The nanobody covered a β-strand of its target, a Uma2 family endonuclease from Streptomyces (possibly a single domain of it), together with neighbouring loops and the C-terminal tail. All structures and binding outcomes were computational predictions, with no experimental measurement behind them.

Target sequence: MTLAQWAYAAAEVPVYFIADPHAGRCRVFTHPQDGAYKRDLTVTYGEPVDLTDTVLGITLPTDEFPRD

Starting nanobody, numbered sequentially rather than by an antibody scheme: DVQLVESGGGLVNPGGSLRLSCAASGRTISTDTIGWFRQAPGKEREFVVAITPFGIPLDAVSLEGRFTISRDNAKNTVYLQINSLRPEDTAVYYCASYRARGGIVIIAIGYADYWGQGTLVTVSS

Modelled complex:
């Protein structure tokens, strides 16, 4: 692994998706900056997660994600 | 073989504190996300808190900030400090490790790469 590849692999993960089976919802953390994730969204399962303003640039469906 | 071993559970009075440890062997976990889950008797296993490789905590809102997570990469260990313990905190506590896939870490029971065996916390009533 080159030094540039190593540095890239060590970058902050852009999206954390956390299942919350008690509420039937998930929490999504995005926009890592200054030692924190600046966006903290709650999304109902079955509804897409809008990640278009992240480095991923996509809308992520939640229908097949684990609910437990 | 990779193992996660939780320790530090026990019997504690309400209002007390405990520090749980999740020690890893067979793999360096410094680049992993480590999550803590708990399972109370008769209940589903539920997410408590996680810590990213860079030390950023991702807390469950419902736990009111009573849970503080930290990591010591030199010891290949993650700690969970539980303060102001309540009888509702009685559960088996599990640690789990996660790696990113496509820029996403999915913290869910079915997506963990490894699980520990659990450590029992009992808060007397």
């Amino acid at each position: 692994m080159t030094l540039a590849q190593w540095a890239y692999a060590a970058a902050e993960v852009p999206v954390y998706f956390i299942a919350d089976p008690h509420a039937g919802r998930c929490r999504v953390f995005t926009h890592p900056q200054d030692g924190a994730y600046k966006r903290d969204l709650t999304v109902t399962y079955g509804e897409p997660v809008d990640l278009t303003d992240t480095v991923l640039g996509i809308t992520l469906p939640t229908d097949e994600f684990p609910r437990d | 073989d990779v193992q996660l071993v939780e320790s530090g559970g026990g019997l504690v009075n309400p209002g007390g504190s405990l520090r749980l440890s999740c020690a890893a062997s067979g793999r360096t976990i410094s680049t992993d996300t480590i999550g803590w889950f708990r399972q109370a008797p008769g209940k589903e296993r539920e997410f408590v808190v996680a810590i990213t490789p860079f030390g950023i905590p991702l807390d469950a809102v419902s736990l009111e900030g009573r849970f503080t997570i930290s990591r010591d990469n030199a010891k290949n260990t993650v700690y969970l400090q539980i303060n102001s313990l309540r009888p509702e905190d009685t559960a088996v506590y599990y640690c789990a490790s996660y790696r990113a896939r496509g820029g996403i870490v999915i913290i869910a029971i079915g997506y963990a790469d490894y699980w520990g065996q659990g450590t029992l916390v009992t808060v007397s009533s």

In the starting model, binder CDR3 residues G103, V105 and I107 formed backbone hydrogen bonds with target V15, F17 and A19, pairing the two strands. CDR1 and CDR2 gathered around target Y16, while the far end of CDR3 met target P66 and D68. This design served as the first lead.

## Candidate 1: T52D

Set against the current lead, the CDR2 mutation T52D gave far inferior predicted binding. The threonine had rested against target Y16, whereas the variant could not be placed reliably. A negative charge was probably unwelcome beside that ring and the acidic target E12.

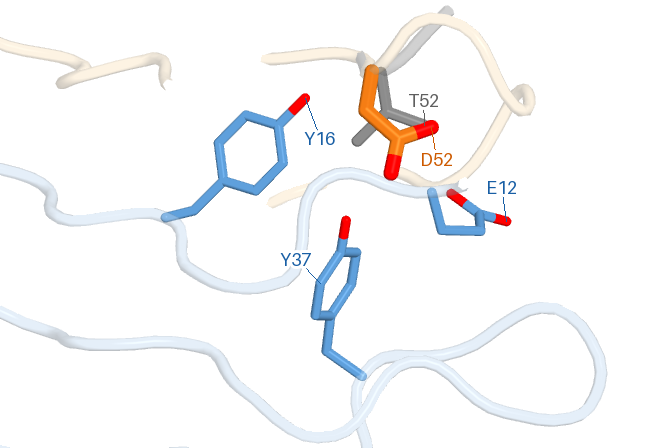
T52D overlaid on the earlier pose near target E12, Y16 and Y37, with the old side chain gray, the new one orange and target residues blue. Only one of the repeated predictions is pictured each time, with dashes for its possible hydrogen bonds; the text follows the consensus of the predictions, so the two can differ.

## Candidate 2: G103H and I106P

Checked in silico, G103H with I106P looked like a major downgrade. Binder G103 had hydrogen-bonded to the target V15 backbone and I106 had contacted target F65, but no dependable pose remained. Either added bulk or proline's constrained backbone could have disturbed the strand pairing.

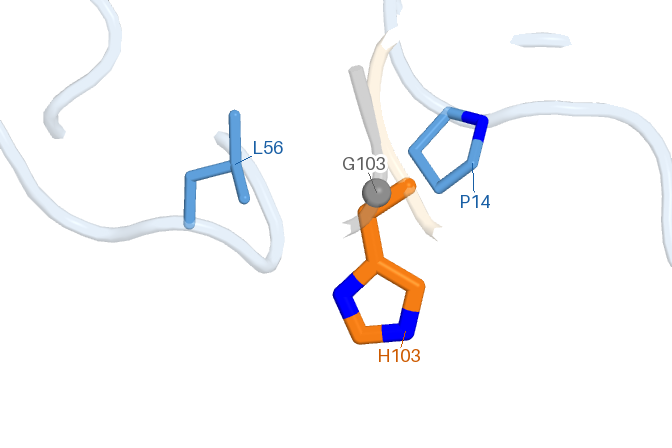
G103H with target P14 and L56.

## Candidate 3: I109Y

The binder with I109Y in CDR3 was predicted to underperform the current lead by a wide margin. The isoleucine had lain against target D68. The variant's placement was uncertain, perhaps because the larger ring did not fit beside the tail.

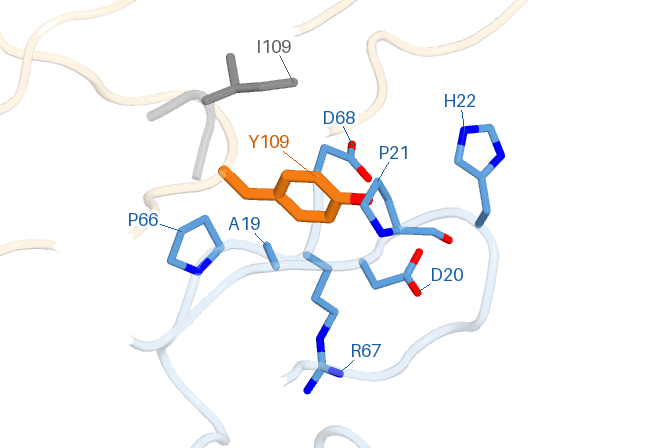
I109Y overlaid on the earlier pose, among target A19 to H22 and P66 to D68.

## Candidate 4: Y111F

After Y111F in CDR3, the modelled interface was plausibly as stable as before. Both rings lay against target P66, suggesting that the hydroxyl contributed little. The mutation was not adopted.

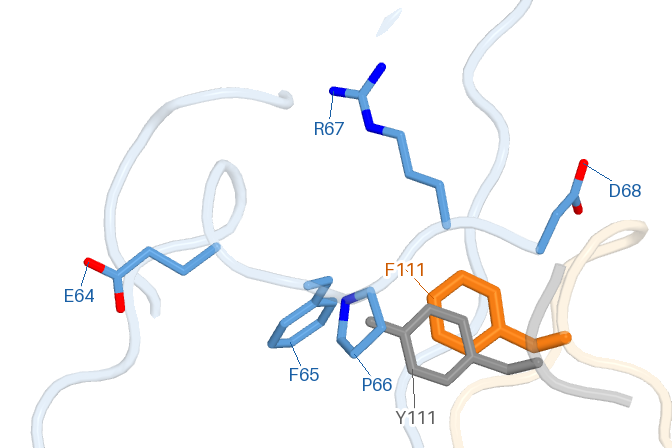
Y111F beside target E64 to D68.

## Candidate 5: I56V

Predicted binding of the CDR2 variant I56V was indistinguishable from that of the current lead. The shorter side chain kept target G35 and Y37 but lost A36, apparently a dispensable contact. Isoleucine was retained.

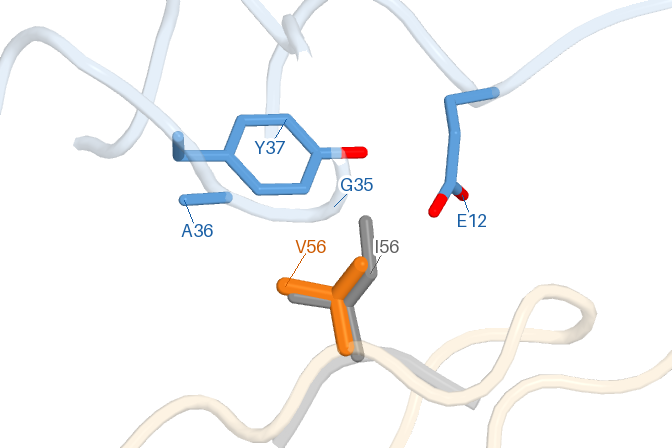
I56V with target E12, G35, A36 and Y37.

## Candidate 6: F54Y, V105L, G110K and Y111K

The combination of F54Y, V105L, G110K and Y111K looked like a downgrade in silico. Binder K110 formed a salt bridge with target D68, and L105 preserved the valine's contacts. However, Y54 in CDR2 kept only target E12, losing A10 and A11, while K111 merely grazed P66. Binder A100 also lost target V13. These losses may have outweighed the new charge pair.

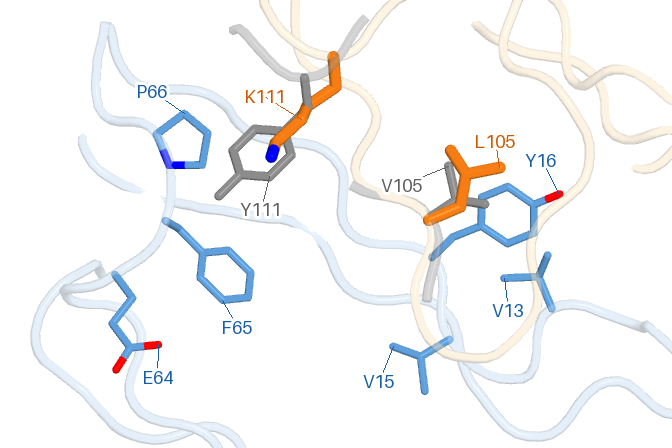
V105L and Y111K with target V13, V15, Y16 and E64 to P66.

## Candidate 7: V105L

The binder with V105L alone was predicted to underperform the current lead. Leucine kept the backbone bonds and the contact with target Y16, but here lost V13. Binder L58 also separated from target Y37, and A100 from V13. Valine, compact and well suited to strands, probably seated the loop better, so this mutation may have contributed to the previous result.

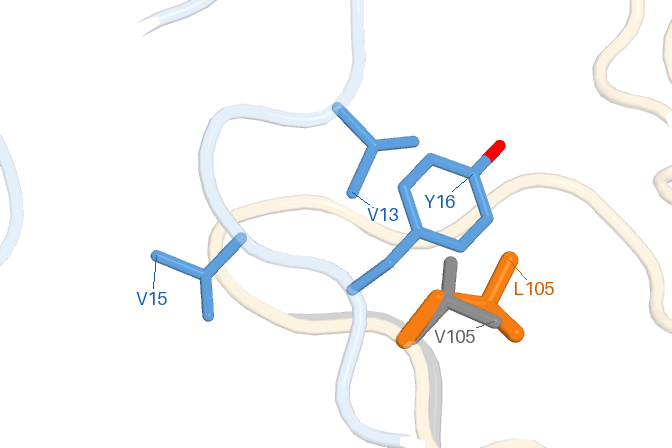
V105L with target V13, V15 and Y16.

## Candidate 8: F54W, G103N, I104N and I106F

With F54W, G103N, I104N and I106F, the modelled interface was plausibly less stable. The binder adopted a different pose, with W54 leaving target A10 to E12 for A19, F65 and P66. Binder N103 lacked the backbone bond to target V15, N104 traded V15 and L56 for I18 and D20, and F106 moved from F65 to I18. No single mutation could be blamed for the rearrangement.

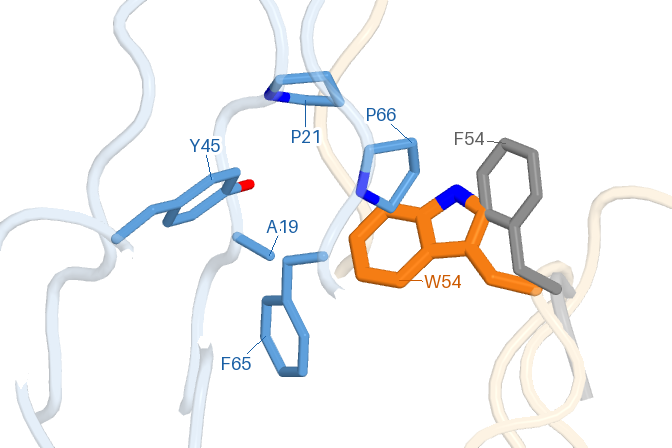
F54W near target A19, P21, Y45, F65 and P66, with the old binder overlaid on the new pose.

## Candidate 9: T52S

Compared with the current lead, T52S showed superior predicted binding. Serine stayed against target Y16 and added a hydrogen bond to E12. Binder P53 gained target V13, and F54 gained a backbone hydrogen bond to E12, although D59 lost its bond to R27 and A100 its contact with V13. Removing a methyl group may have let CDR2 settle closer. This became the current lead.

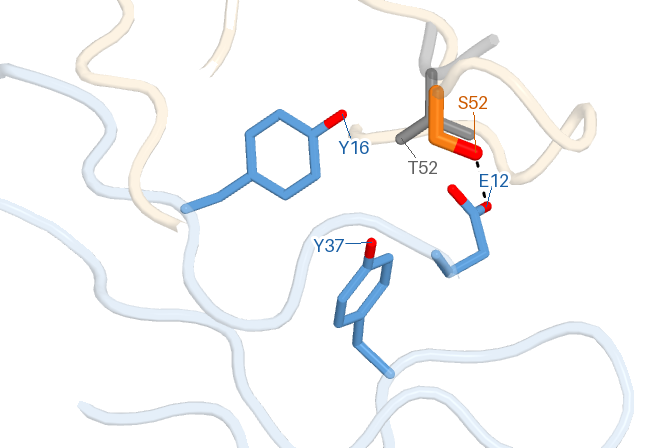
T52S with target E12, Y16 and Y37.

## Candidate 10: G103Y and I109F

In silico, G103Y with I109F appeared to be a severe downgrade. In the current lead, binder G103 and I109 made backbone hydrogen bonds to target V15 and D68, respectively; the variant had no trustworthy pose. Crowding at either site was possible, consistent with earlier ring substitutions.

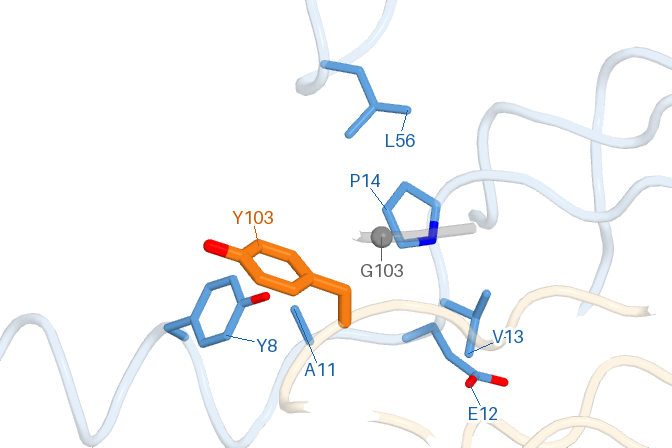
G103Y overlaid on the earlier pose, near target Y8, A11 to P14 and L56.

## Candidate 11: A100T and Y111M

The binder with the CDR3 mutations A100T and Y111M was predicted to outbind the current lead. Threonine reached target V13, which alanine had only brushed, and methionine maintained contact with P66. Binder I104 lost target V15. Better filling beside V13 was a possible explanation, though neither mutation was tested alone. Both were carried forward.

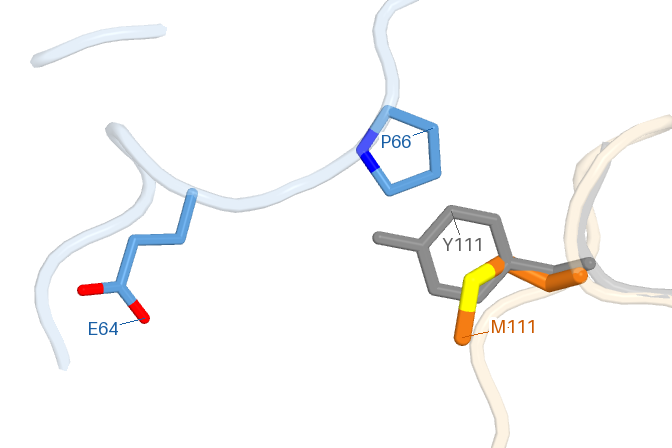
Y111M with target E64 and P66.

## Candidate 12: G110H

After G110H, the predicted interface was about as stable as before. Histidine lay against target D68 and hydrogen-bonded to it, where glycine had made only slight contact. The cost of desolvating this terminal residue may have offset the bond. The current lead was unchanged.

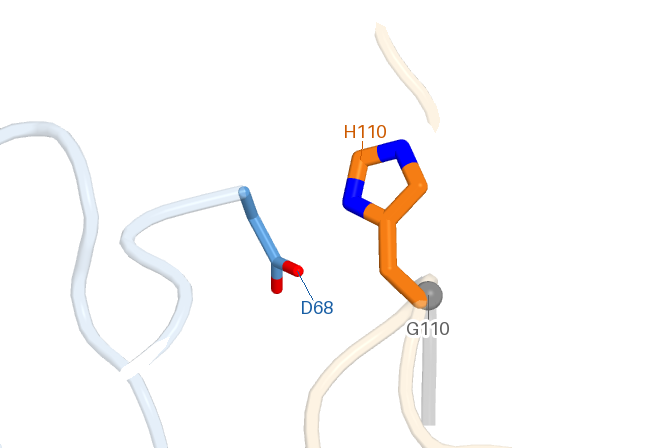
G110H with target D68.

## Candidate 13: F54N, A108S, G110H and M111F

Against the current lead, the variant with F54N, A108S, G110H and M111F had superior computed binding. Binder N54 gave up the ring's nonpolar contacts with target A10 and A11, but hydrogen-bonded to the A11 backbone and to E12. In CDR3, position 108 shifted from target P66 to A19, F111 kept P66, and H110 contacted P21 and P66 while bonding to D68. Binder I109 exchanged target D68 for P21, and I106 lost P66.

G110H alone had made no clear difference, so the gain presumably involved the other mutations or their combination. All four were kept.

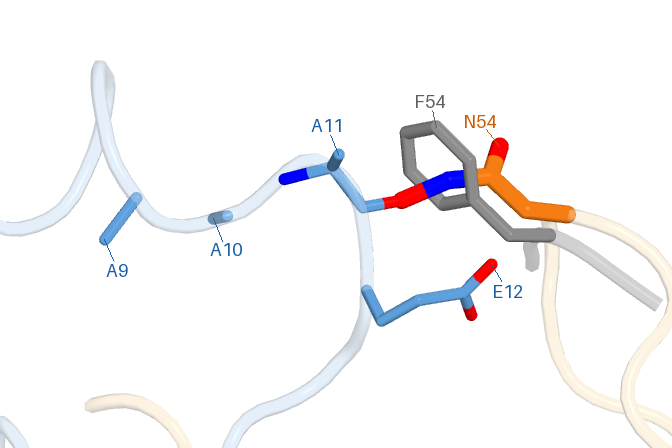
F54N with target A9 to E12.

## Candidate 14: S108V

Checked computationally, S108V looked like a large downgrade. Serine had sat against target A19, and the valine variant could not be positioned with confidence. A branched side chain probably exceeded the available space.

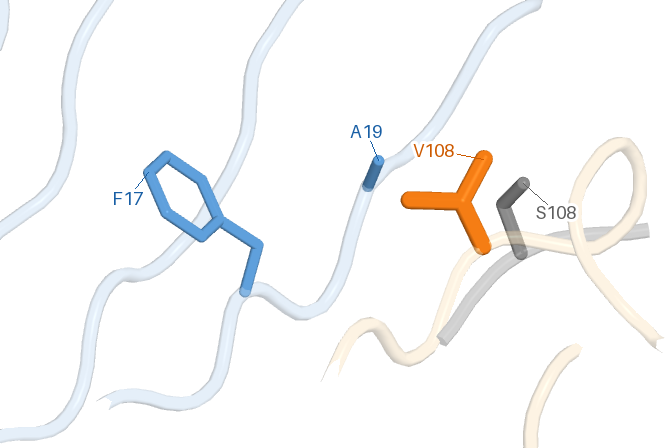
S108V overlaid on the earlier pose, beside target F17 and A19.

## Candidate 15: S108G

The binder with S108G was predicted to outbind the current lead. Glycine scarcely reached target A19, but binder F111 gained contacts with both A19 and F65. Removing the side chain apparently made room for that ring, in keeping with the valine result. This became the current lead.

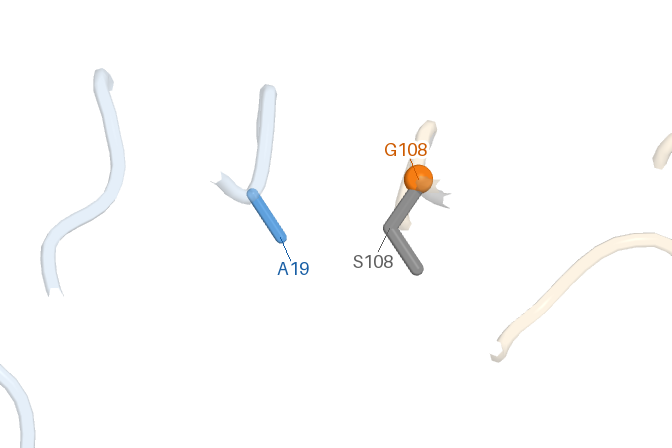
S108G with target A19.

## Candidate 16: D59E

After D59E in CDR2, the modelled interface was plausibly no more or less stable. Aspartate had been marginally in contact with target R27, and glutamate found no consistent partner. Binder I104 regained target V15, while N54 lost its bond to A11 and its packing against E12. The mutation was not kept.

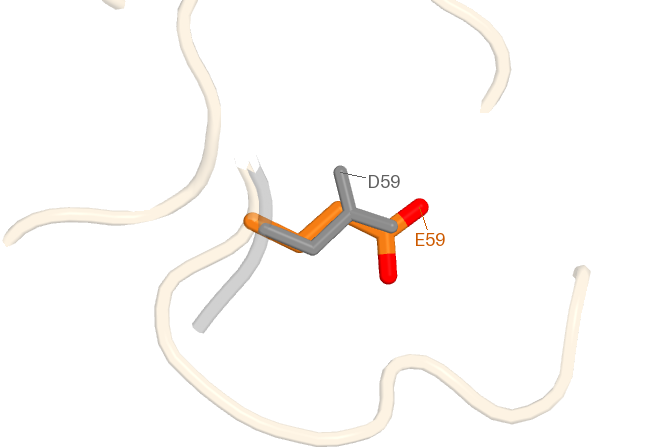
D59E, with no target residue close enough to be drawn.

## Overall design and target preferences

Candidate 15 was the best overall, with a confidently modelled interface and far better predicted binding than the start. It carried T52S, F54N, A100T, A108G, G110H and Y111F.

Final sequence: DVQLVESGGGLVNPGGSLRLSCAASGRTISTDTIGWFRQAPGKEREFVVAISPNGIPLDAVSLEGRFTISRDNAKNTVYLQINSLRPEDTAVYYCASYRTRGGIVIIGIHFADYWGQGTLVTVSS

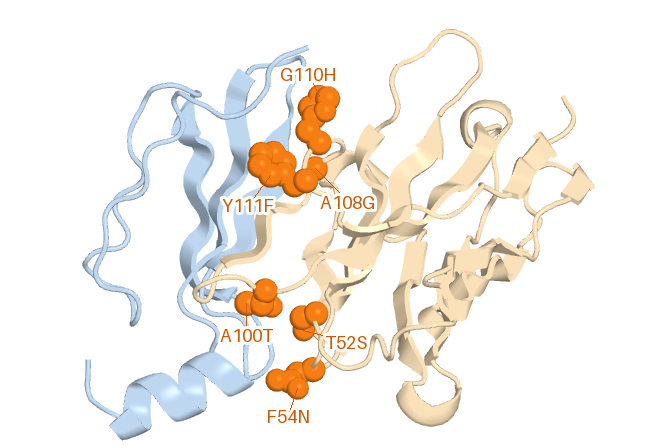
The final complex, with the target pale blue, the binder pale orange and side chains differing from the start shown as orange spheres.

The predictions favored preserving the backbone pairing of binder G103, V105 and I107 with target V15, F17 and A19. Binder I104 and I106 supplied nonpolar contacts around target F17, while T33, S52, L58, V105 and I107 surrounded Y16. Near target E12, a small neutral hydroxyl was preferred at binder position 52. Asparagine at 54 and threonine at 100, beside target V13, were supported only in combinations.

Toward the target's tail, the models favored glycine at binder position 108 and a hydrophobic side chain at 111 against P66. Histidine at 110 complemented target D68 but brought no clear gain alone. The predictions argued against aspartate at binder position 52, leucine at 105, valine at 108 and tyrosine at 109. Larger residues at 103 and proline at 106 were also disfavored, although only alongside other mutations.